The target is the regulatory protein RecX from Roseateles.

Target sequence: MARAPLSLKARAIGLLAQREQSRAELRRKLLRIEQQQRARRAEADRAGGESSATAVEDAPESTDKVIEALLDSLTADGYLDENRFVESRVHVRASRFGAQRIQQELAQHGLKLDAEQQAALRATELDRAREVWLRRFGAEPSRDVTEQARQSRFLLARGFAPDLVRRLLKA

Starting binder sequence: MKEKFEKLKKKFLKWLKKNGILKEGNEEAKKAVKDWLKFMSKQKKDKIENLSFDEFIAAFFFFLRKKR

All structures and changes in binding described here are computed predictions, and none has been confirmed by measurement.

## Trial 1: Asp54Trp/Ala58Met/Phe62Trp

Three side chains on the binder's fourth helix are enlarged. Asp54 rests against target Leu6, Ala58 against target Ala10 and Ile13, and Phe62 against target Leu16, Ala17 and Tyr79.

With these substitutions in place, the binder is predicted to fall far short of the starting design. It cannot be placed reliably on the target. The added bulk may hold the helices apart, although no single substitution can be blamed.

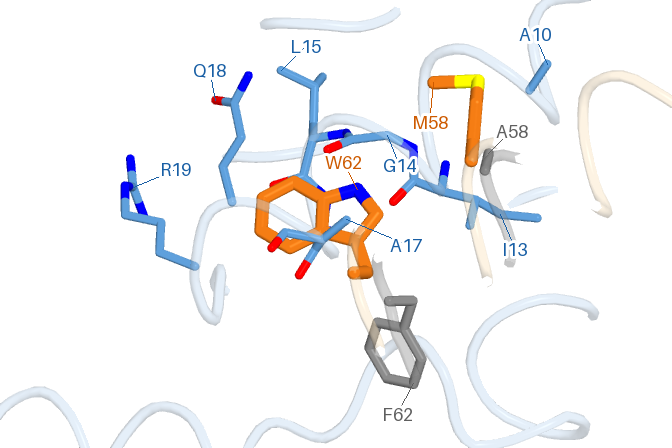
Phe62Trp and Ala58Met overlaid on the earlier pose near target Ile13, Leu16 and Ala17, with old side chains gray, new ones orange and target residues blue. Throughout, dashed lines are the polar contacts of just the one model drawn; some don't hold up in repeat predictions, and the text doesn't count them.

## Trial 2: Leu51Tyr/Phe62Gly/Arg65Gly

Binder Leu51, in a loop, grazes target Lys9, while Phe62 covers a nonpolar patch. Binder Arg65 lies along target residues Ala17 to Glu20, hydrogen bonds to the backbone of Leu16 and Ala17, and forms a salt bridge with Glu20.

In the model, this combination severely impairs binding, and no dependable complex emerges. Glycine removes both interface side chains and tends to destabilize helices, either of which could explain the loss.

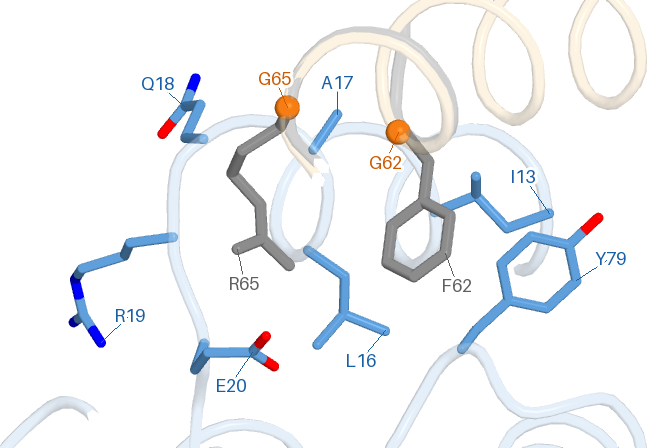
Arg65Gly and Phe62Gly overlaid on the earlier pose near target Leu16, Glu20 and Tyr79.

## Trial 3: Asp54Met/Glu55Asp/Phe62Asp

Along with Asp54 and Phe62, this trial changes binder Glu55, which hydrogen bonds to target Ser7 and lies against Lys9 and Ala10.

The predicted complex is much looser than the starting one, and its geometry is uncertain. Aspartate at position 62 would put a charge on a nonpolar surface, and at position 55 it may be too short to reach the serine.

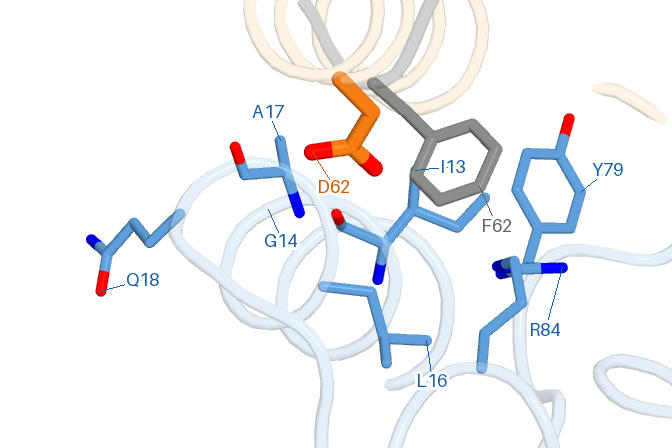
Phe62Asp overlaid on the earlier pose near target Leu16, Ala17 and Tyr79.

## Trial 4: Leu51Gln/Asp54Met/Phe61Val

These binder residues have modest contacts. Asp54 meets target Leu6, while Leu51 and Phe61 only brush target Lys9 and Ala17, respectively.

The computed verdict is a greatly impaired binder with no well-defined placement. The original contacts do not readily explain so large a loss.

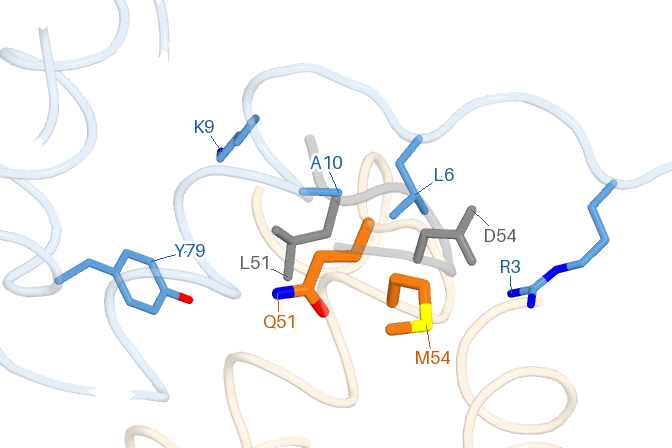
Asp54Met and Leu51Gln near target Leu6, Lys9 and Ala10.

## Trial 5: Leu16Ala

The binder's own Leu16, in its first helix, is shortened to alanine. The leucine makes no lasting contact with the target.

With Leu16Ala in place, the binder is predicted to outperform the starting design, and it becomes the best design so far. Alanine makes no lasting contact either, so any benefit is presumably indirect, perhaps through the way the binder's helices fit together.

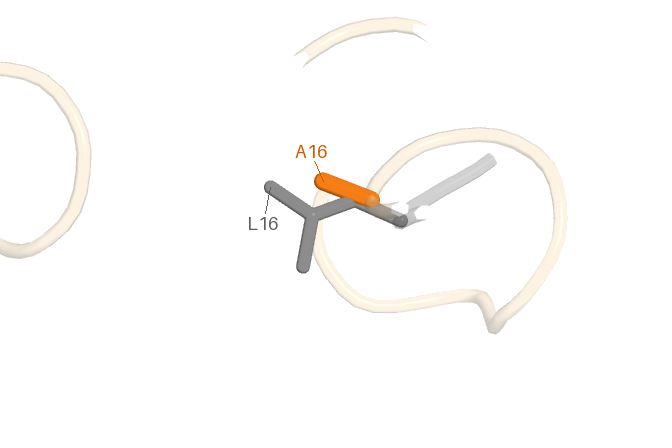
Leu16Ala in the binder, with no target residue close enough to be drawn.

## Trial 6: Glu55Gln

An amide replaces the carboxylate of binder Glu55, which hydrogen bonds to target Ser7 and sits beside Lys9 and Ala10.

As modeled, the substitution sharply weakens binding relative to the best design so far and leaves the binder's position unresolved. Because glutamine is nearly the same size as glutamate, the negative charge is probably what matters. A carboxylate accepts hydrogen bonds strongly and would complement the nearby lysine.

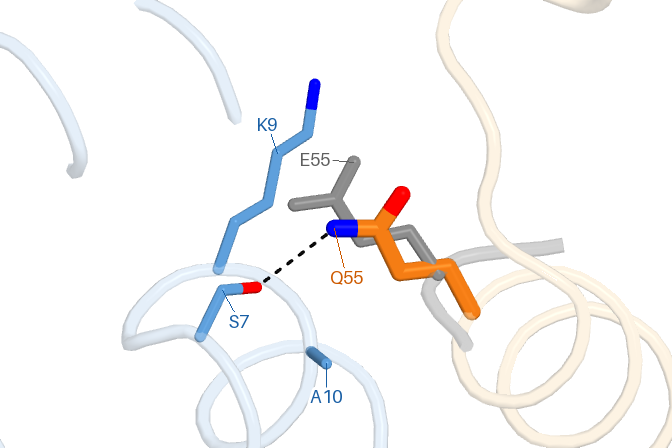
Glu55Gln near target Ser7, Lys9 and Ala10.

## Trial 7: Phe62Val/Arg65Tyr

Binder Phe62, on target Leu16, Ala17 and Tyr79, becomes smaller. Binder Arg65, the partner of target Glu20, becomes aromatic.

The complex is expected to be far looser than with the best design so far, and no reliable arrangement is found. Valine may cover too little of the nonpolar patch, and tyrosine cannot form a salt bridge, but the trial does not separate these effects.

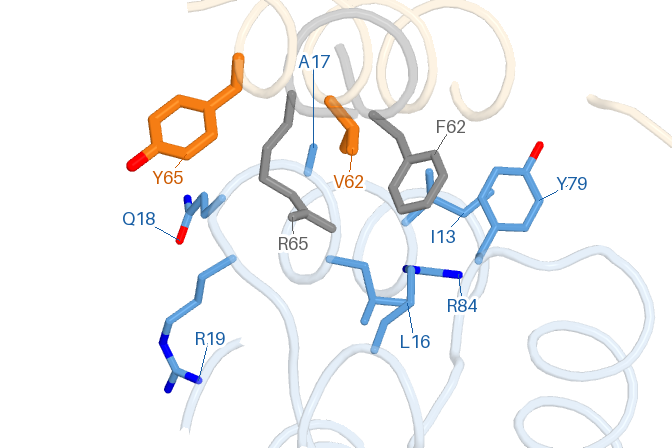
Arg65Tyr and Phe62Val overlaid on the earlier pose near target Leu16, Ala17 and Tyr79.

## Trial 8: Phe61Asn

Binder Phe61, which only skims target Ala17, gives way to a small polar residue.

The prediction is a weaker binder than the best design so far. Asparagine skims the same alanine, so the contacts offer no explanation. Its polarity and low helix propensity may make the fourth helix less stable.

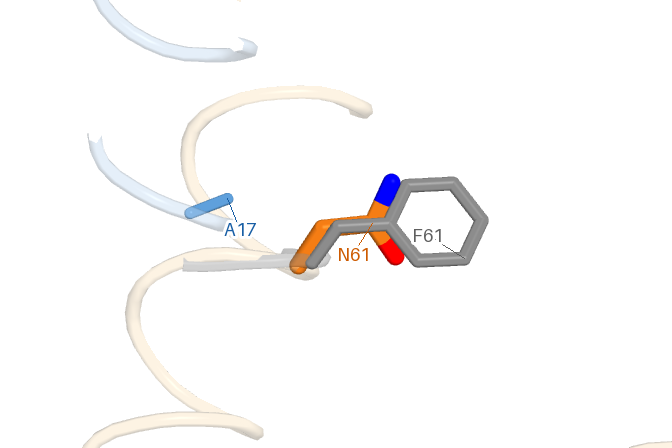
Phe61Asn beside target Ala17.

## Trial 9: Lys47Arg/Glu55Met/Ala59Leu

Lys47, in the binder's third helix, makes glancing contact with target Asp77. Binder Glu55 hydrogen bonds to target Ser7, and binder Ala59 sits against target Tyr79.

With all three replaced, the binder is predicted to trail the best design so far by a wide margin, and its contacts cannot be assigned. Losing the carboxylate may be enough, as Glu55Gln suggests, though leucine could also crowd the tyrosine.

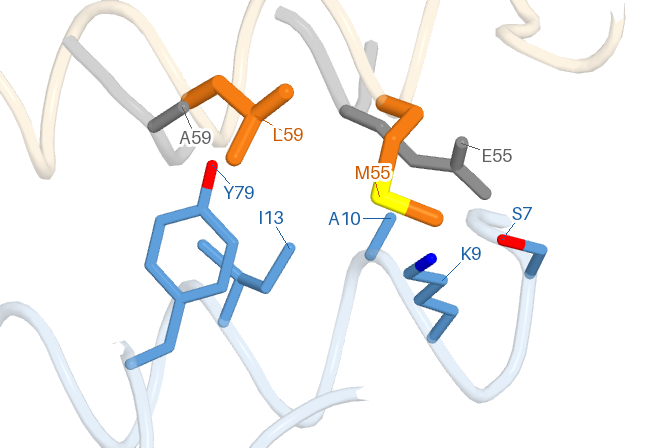
Glu55Met and Ala59Leu near target Ser7, Lys9 and Tyr79.

## Trial 10: Phe39Tyr/Phe61Leu/Lys66Met

Phe39, in the binder's second helix, has no persistent target contact, and Phe61 brushes target Ala17. Binder Lys66 lies against target Arg84, bringing two positive charges together.

In the model, this combination enhances binding, and all three substitutions are carried forward with Leu16Ala. Tyr39 and Leu61 add no contacts, while Met66 still lies against the arginine but carries no charge. Relief of repulsion is a plausible reason, although the other two substitutions may contribute.

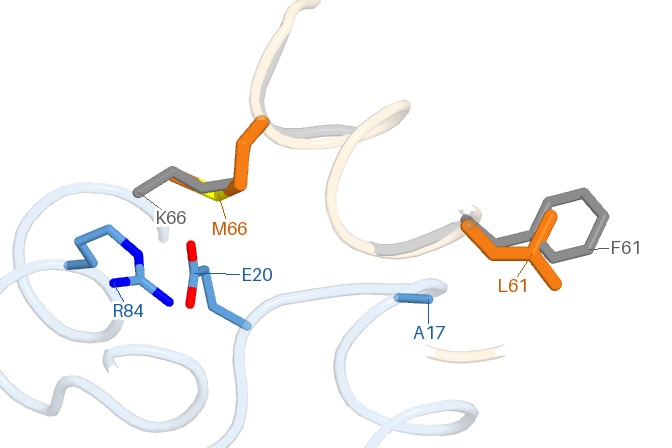
Lys66Met and Phe61Leu near target Ala17, Glu20 and Arg84.

## Trial 11: Leu51Met

Binder Leu51, lightly touching target Lys9, is exchanged for a more flexible nonpolar residue.

The predicted complex is about as tight as with the best design so far, and leucine is retained. Met51 has no consistent target contact. Binder Glu55 also loses its hydrogen bond to target Ser7, and binder Arg65 its packing against target Ala17. That hydrogen bond alone may therefore not account for the value of Glu55.

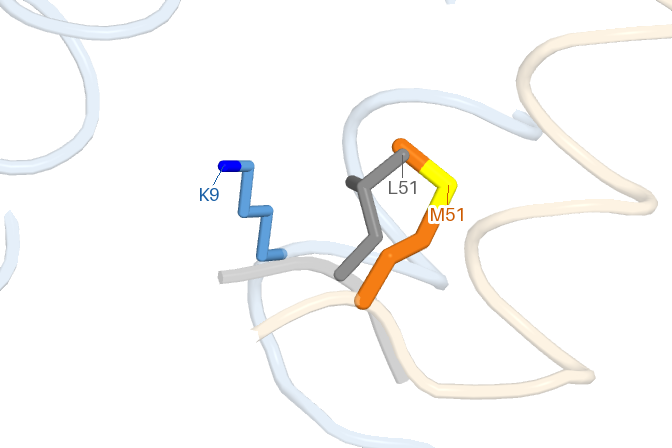
Leu51Met beside target Lys9.

## Trial 12: Arg65Leu

Leucine replaces binder Arg65, which pairs with target Glu20 and hydrogen bonds to the backbone of target Leu16 and Ala17.

The computed verdict is a binder far weaker than the best design so far, with no trustworthy bound position. Leucine's side chain offers neither charge nor hydrogen bond donors, so nonpolar contact alone appears insufficient here.

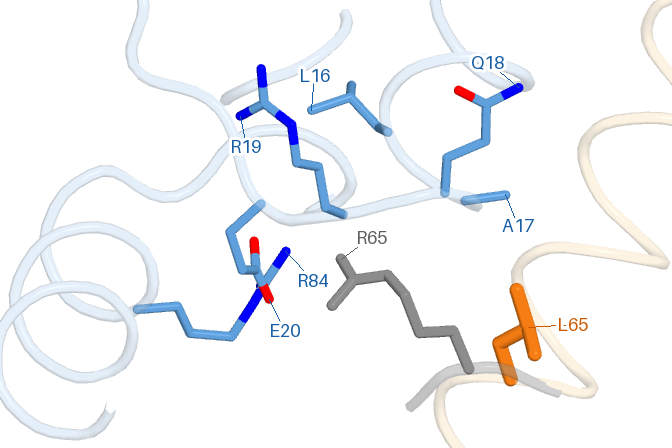
Arg65Leu near target Leu16, Ala17 and Glu20.

## Trial 13: Asp46Glu

Asp46, in the binder's third helix, is lengthened by one methylene group. It has no regular contact with the target.

With Asp46Glu in place, the binder is predicted to roughly match the best design so far, and the substitution is not kept. Glutamate preserves the charge and likewise does not engage the target, which probably explains the similarity.

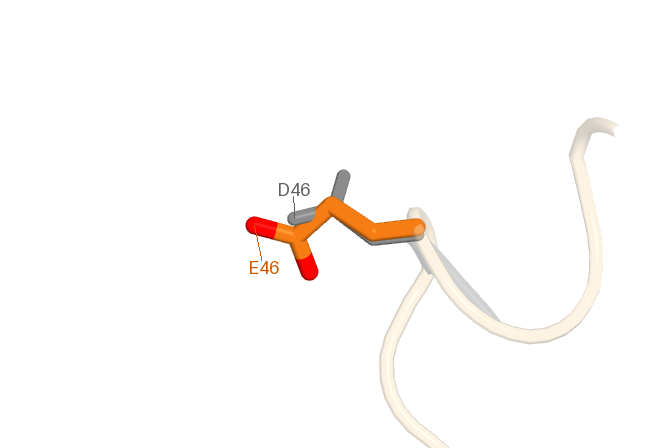
Asp46Glu in the binder, with no target residue near enough to be shown.

## Trial 14: Leu61Val

Binder Leu61, in marginal contact with target Ala17, becomes the shorter, beta-branched valine.

As modeled, the substitution impairs binding, so leucine stays. Valine nevertheless sits more firmly against the alanine, showing that more contact need not mean a better design. As with asparagine here, a lower helix propensity may be the cost.

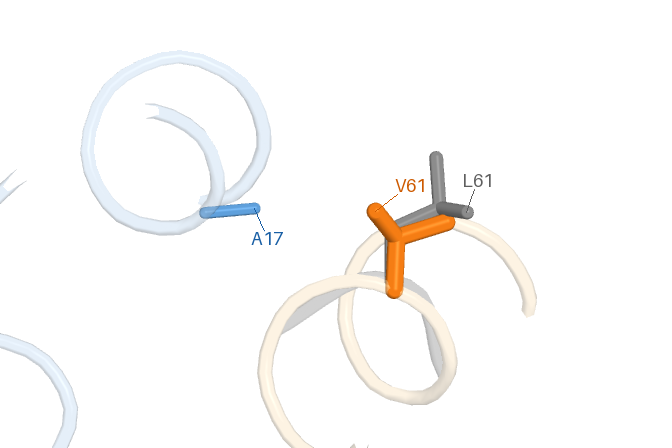
Leu61Val beside target Ala17.

## Trial 15: Phe62Leu/Met66Arg

Binder Phe62 covers target Leu16, Ala17 and Tyr79, and binder Met66 rests on target Arg84. The substitutions remove an aromatic ring and restore a positive charge.

The complex is predicted to be tighter than with the best design so far, and both substitutions are carried forward. Leu62 keeps the same nonpolar partners. Arg66 remains beside target Arg84 but adds a salt bridge to Glu20 and hydrogen bonds to the backbone of Gly78 and Tyr79.

Elsewhere, binder Lys47 now hydrogen bonds to the backbone of target Asp77 and touches Tyr79, and binder Arg65 is no longer close to target Arg84. The new polar contacts plausibly outweigh the restored repulsion, though a contribution from Leu62 cannot be excluded.

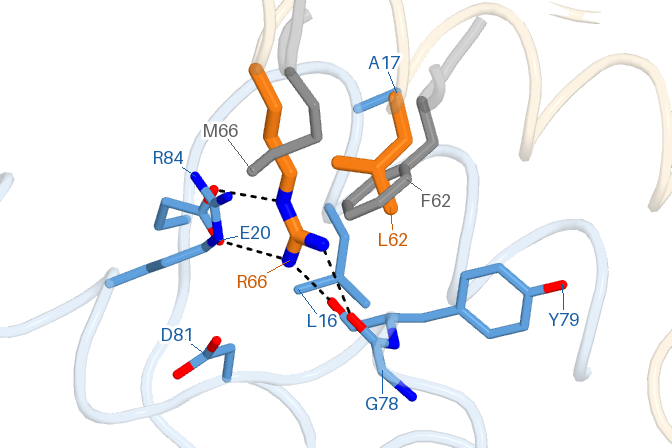
Phe62Leu and Met66Arg near target Leu16, Glu20, Gly78, Tyr79 and Arg84.

## Trial 16: Leu61Val

Valine again replaces binder Leu61, which still grazes target Ala17, now in a design carrying Leu62 and Arg66.

The prediction is a severely impaired binder that cannot be positioned with confidence. The loss is larger than in trial 14, suggesting that the cost of valine depends on its neighbors in the helix.

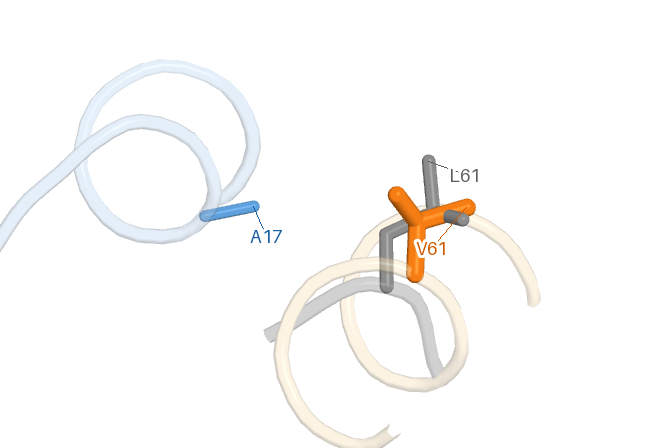
Leu61Val overlaid on the earlier pose beside target Ala17.

## Trial 17: Arg66Lys

Binder Arg66 links target Glu20 with the backbone of Gly78 and Tyr79. Lysine keeps the charge but lacks the guanidinium group.

With Arg66Lys in place, the binder is predicted to perform far below the best design so far. Lysine loses the salt bridge and hydrogen bonds yet stays beside target Arg84, which binder Arg65 also approaches again. Arginine's longer reach and multiple donors seem to be what compensates for placing a positive charge here.

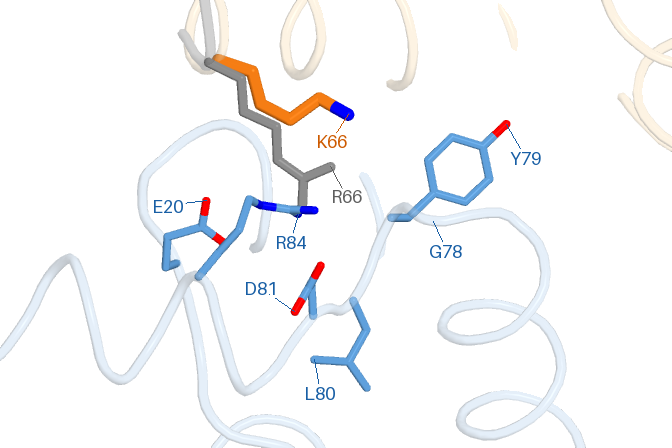
Arg66Lys near target Glu20, Gly78, Tyr79 and Arg84.

## Trial 18: Glu55Ile/Leu61Met/Arg66Lys

Binder Arg66, paired with target Glu20, again becomes lysine. Also replaced are Glu55, bonded to target Ser7, and Leu61, at the edge of target Ala17.

In the model, binding is greatly weakened and no clear complex forms. Other trials show positions 55 and 66 to be sensitive individually, so little can be inferred about Met61.

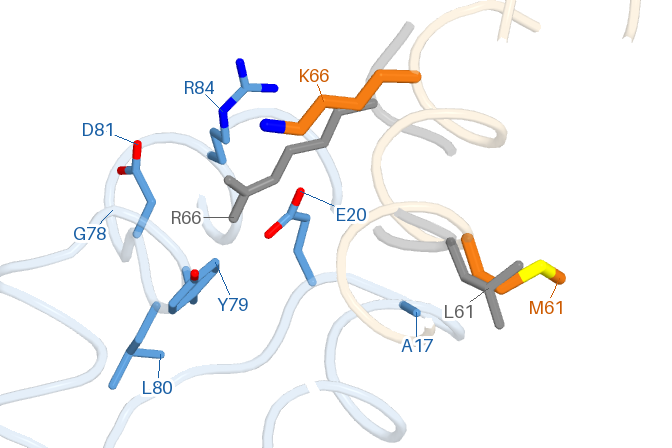
Arg66Lys and Leu61Met overlaid on the earlier pose near target Ala17, Glu20 and Arg84.

## Trial 19: Arg65Tyr

Tyrosine replaces binder Arg65, which still engages target Glu20 and the backbone of Leu16 and Ala17.

The complex is expected to be much looser than with the best design so far, and its structure is uncertain. Like leucine, tyrosine probably fails because it cannot reproduce arginine's charge and hydrogen bonding, even with Arg66 next to it.

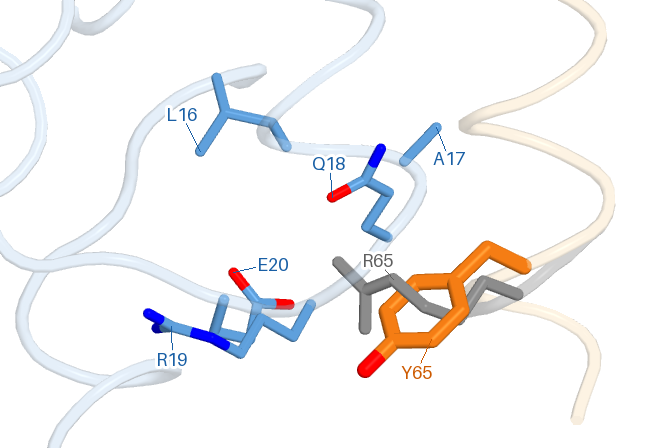
Arg65Tyr near target Leu16, Ala17 and Glu20.

## The final design and what the target favors

The best design overall comes from trial 15 and carries Leu16Ala/Phe39Tyr/Phe61Leu/Phe62Leu/Lys66Arg. It is predicted to bind far better than the starting design, and its interface is modeled with confidence.

Final binder sequence: MKEKFEKLKKKFLKWAKKNGILKEGNEEAKKAVKDWLKYMSKQKKDKIENLSFDEFIAAFLLFLRRKR

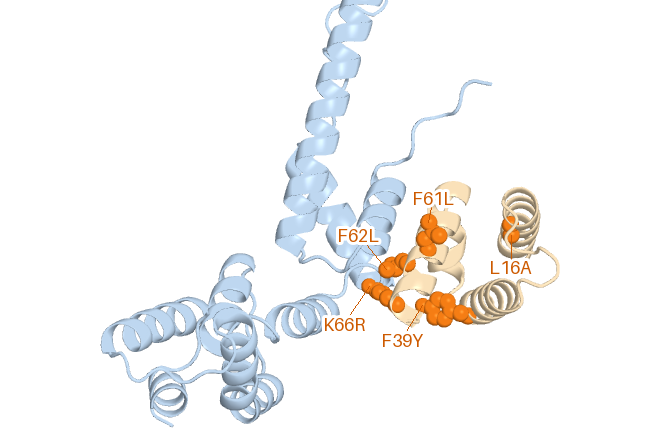
The final complex, with the target pale blue, the binder pale orange and side chains that differ from the start as orange spheres.

The predictions favor an interface carried by the binder's fourth helix, with a nonpolar middle and charged ends. At one end, Glu55 meets target Ser7 and Lys9, and Asp54 rests on target Leu6. In the middle, the small Ala58 and Ala59 fit against target Ile13 and Tyr79, while leucine or phenylalanine at position 62 covers target Leu16, Ala17 and Tyr79. At the other end, arginines at positions 65 and 66 pair with target Glu20 and hydrogen bond to the target backbone. Binder Lys47 adds support at target Asp77.

The predictions most clearly disfavor neutralizing Glu55, replacing Arg65 with leucine or tyrosine, and exchanging Arg66 for lysine. They also disfavor valine or asparagine at position 61, despite its slight contact with the target. Larger residues at 58 and 59, and glycine, aspartate, valine or tryptophan at 62, appear only in poorly performing combinations, so the case against each is less certain. Away from the interface, alanine is favored over leucine at binder position 16, which suggests that the fold supporting the binding helix also matters.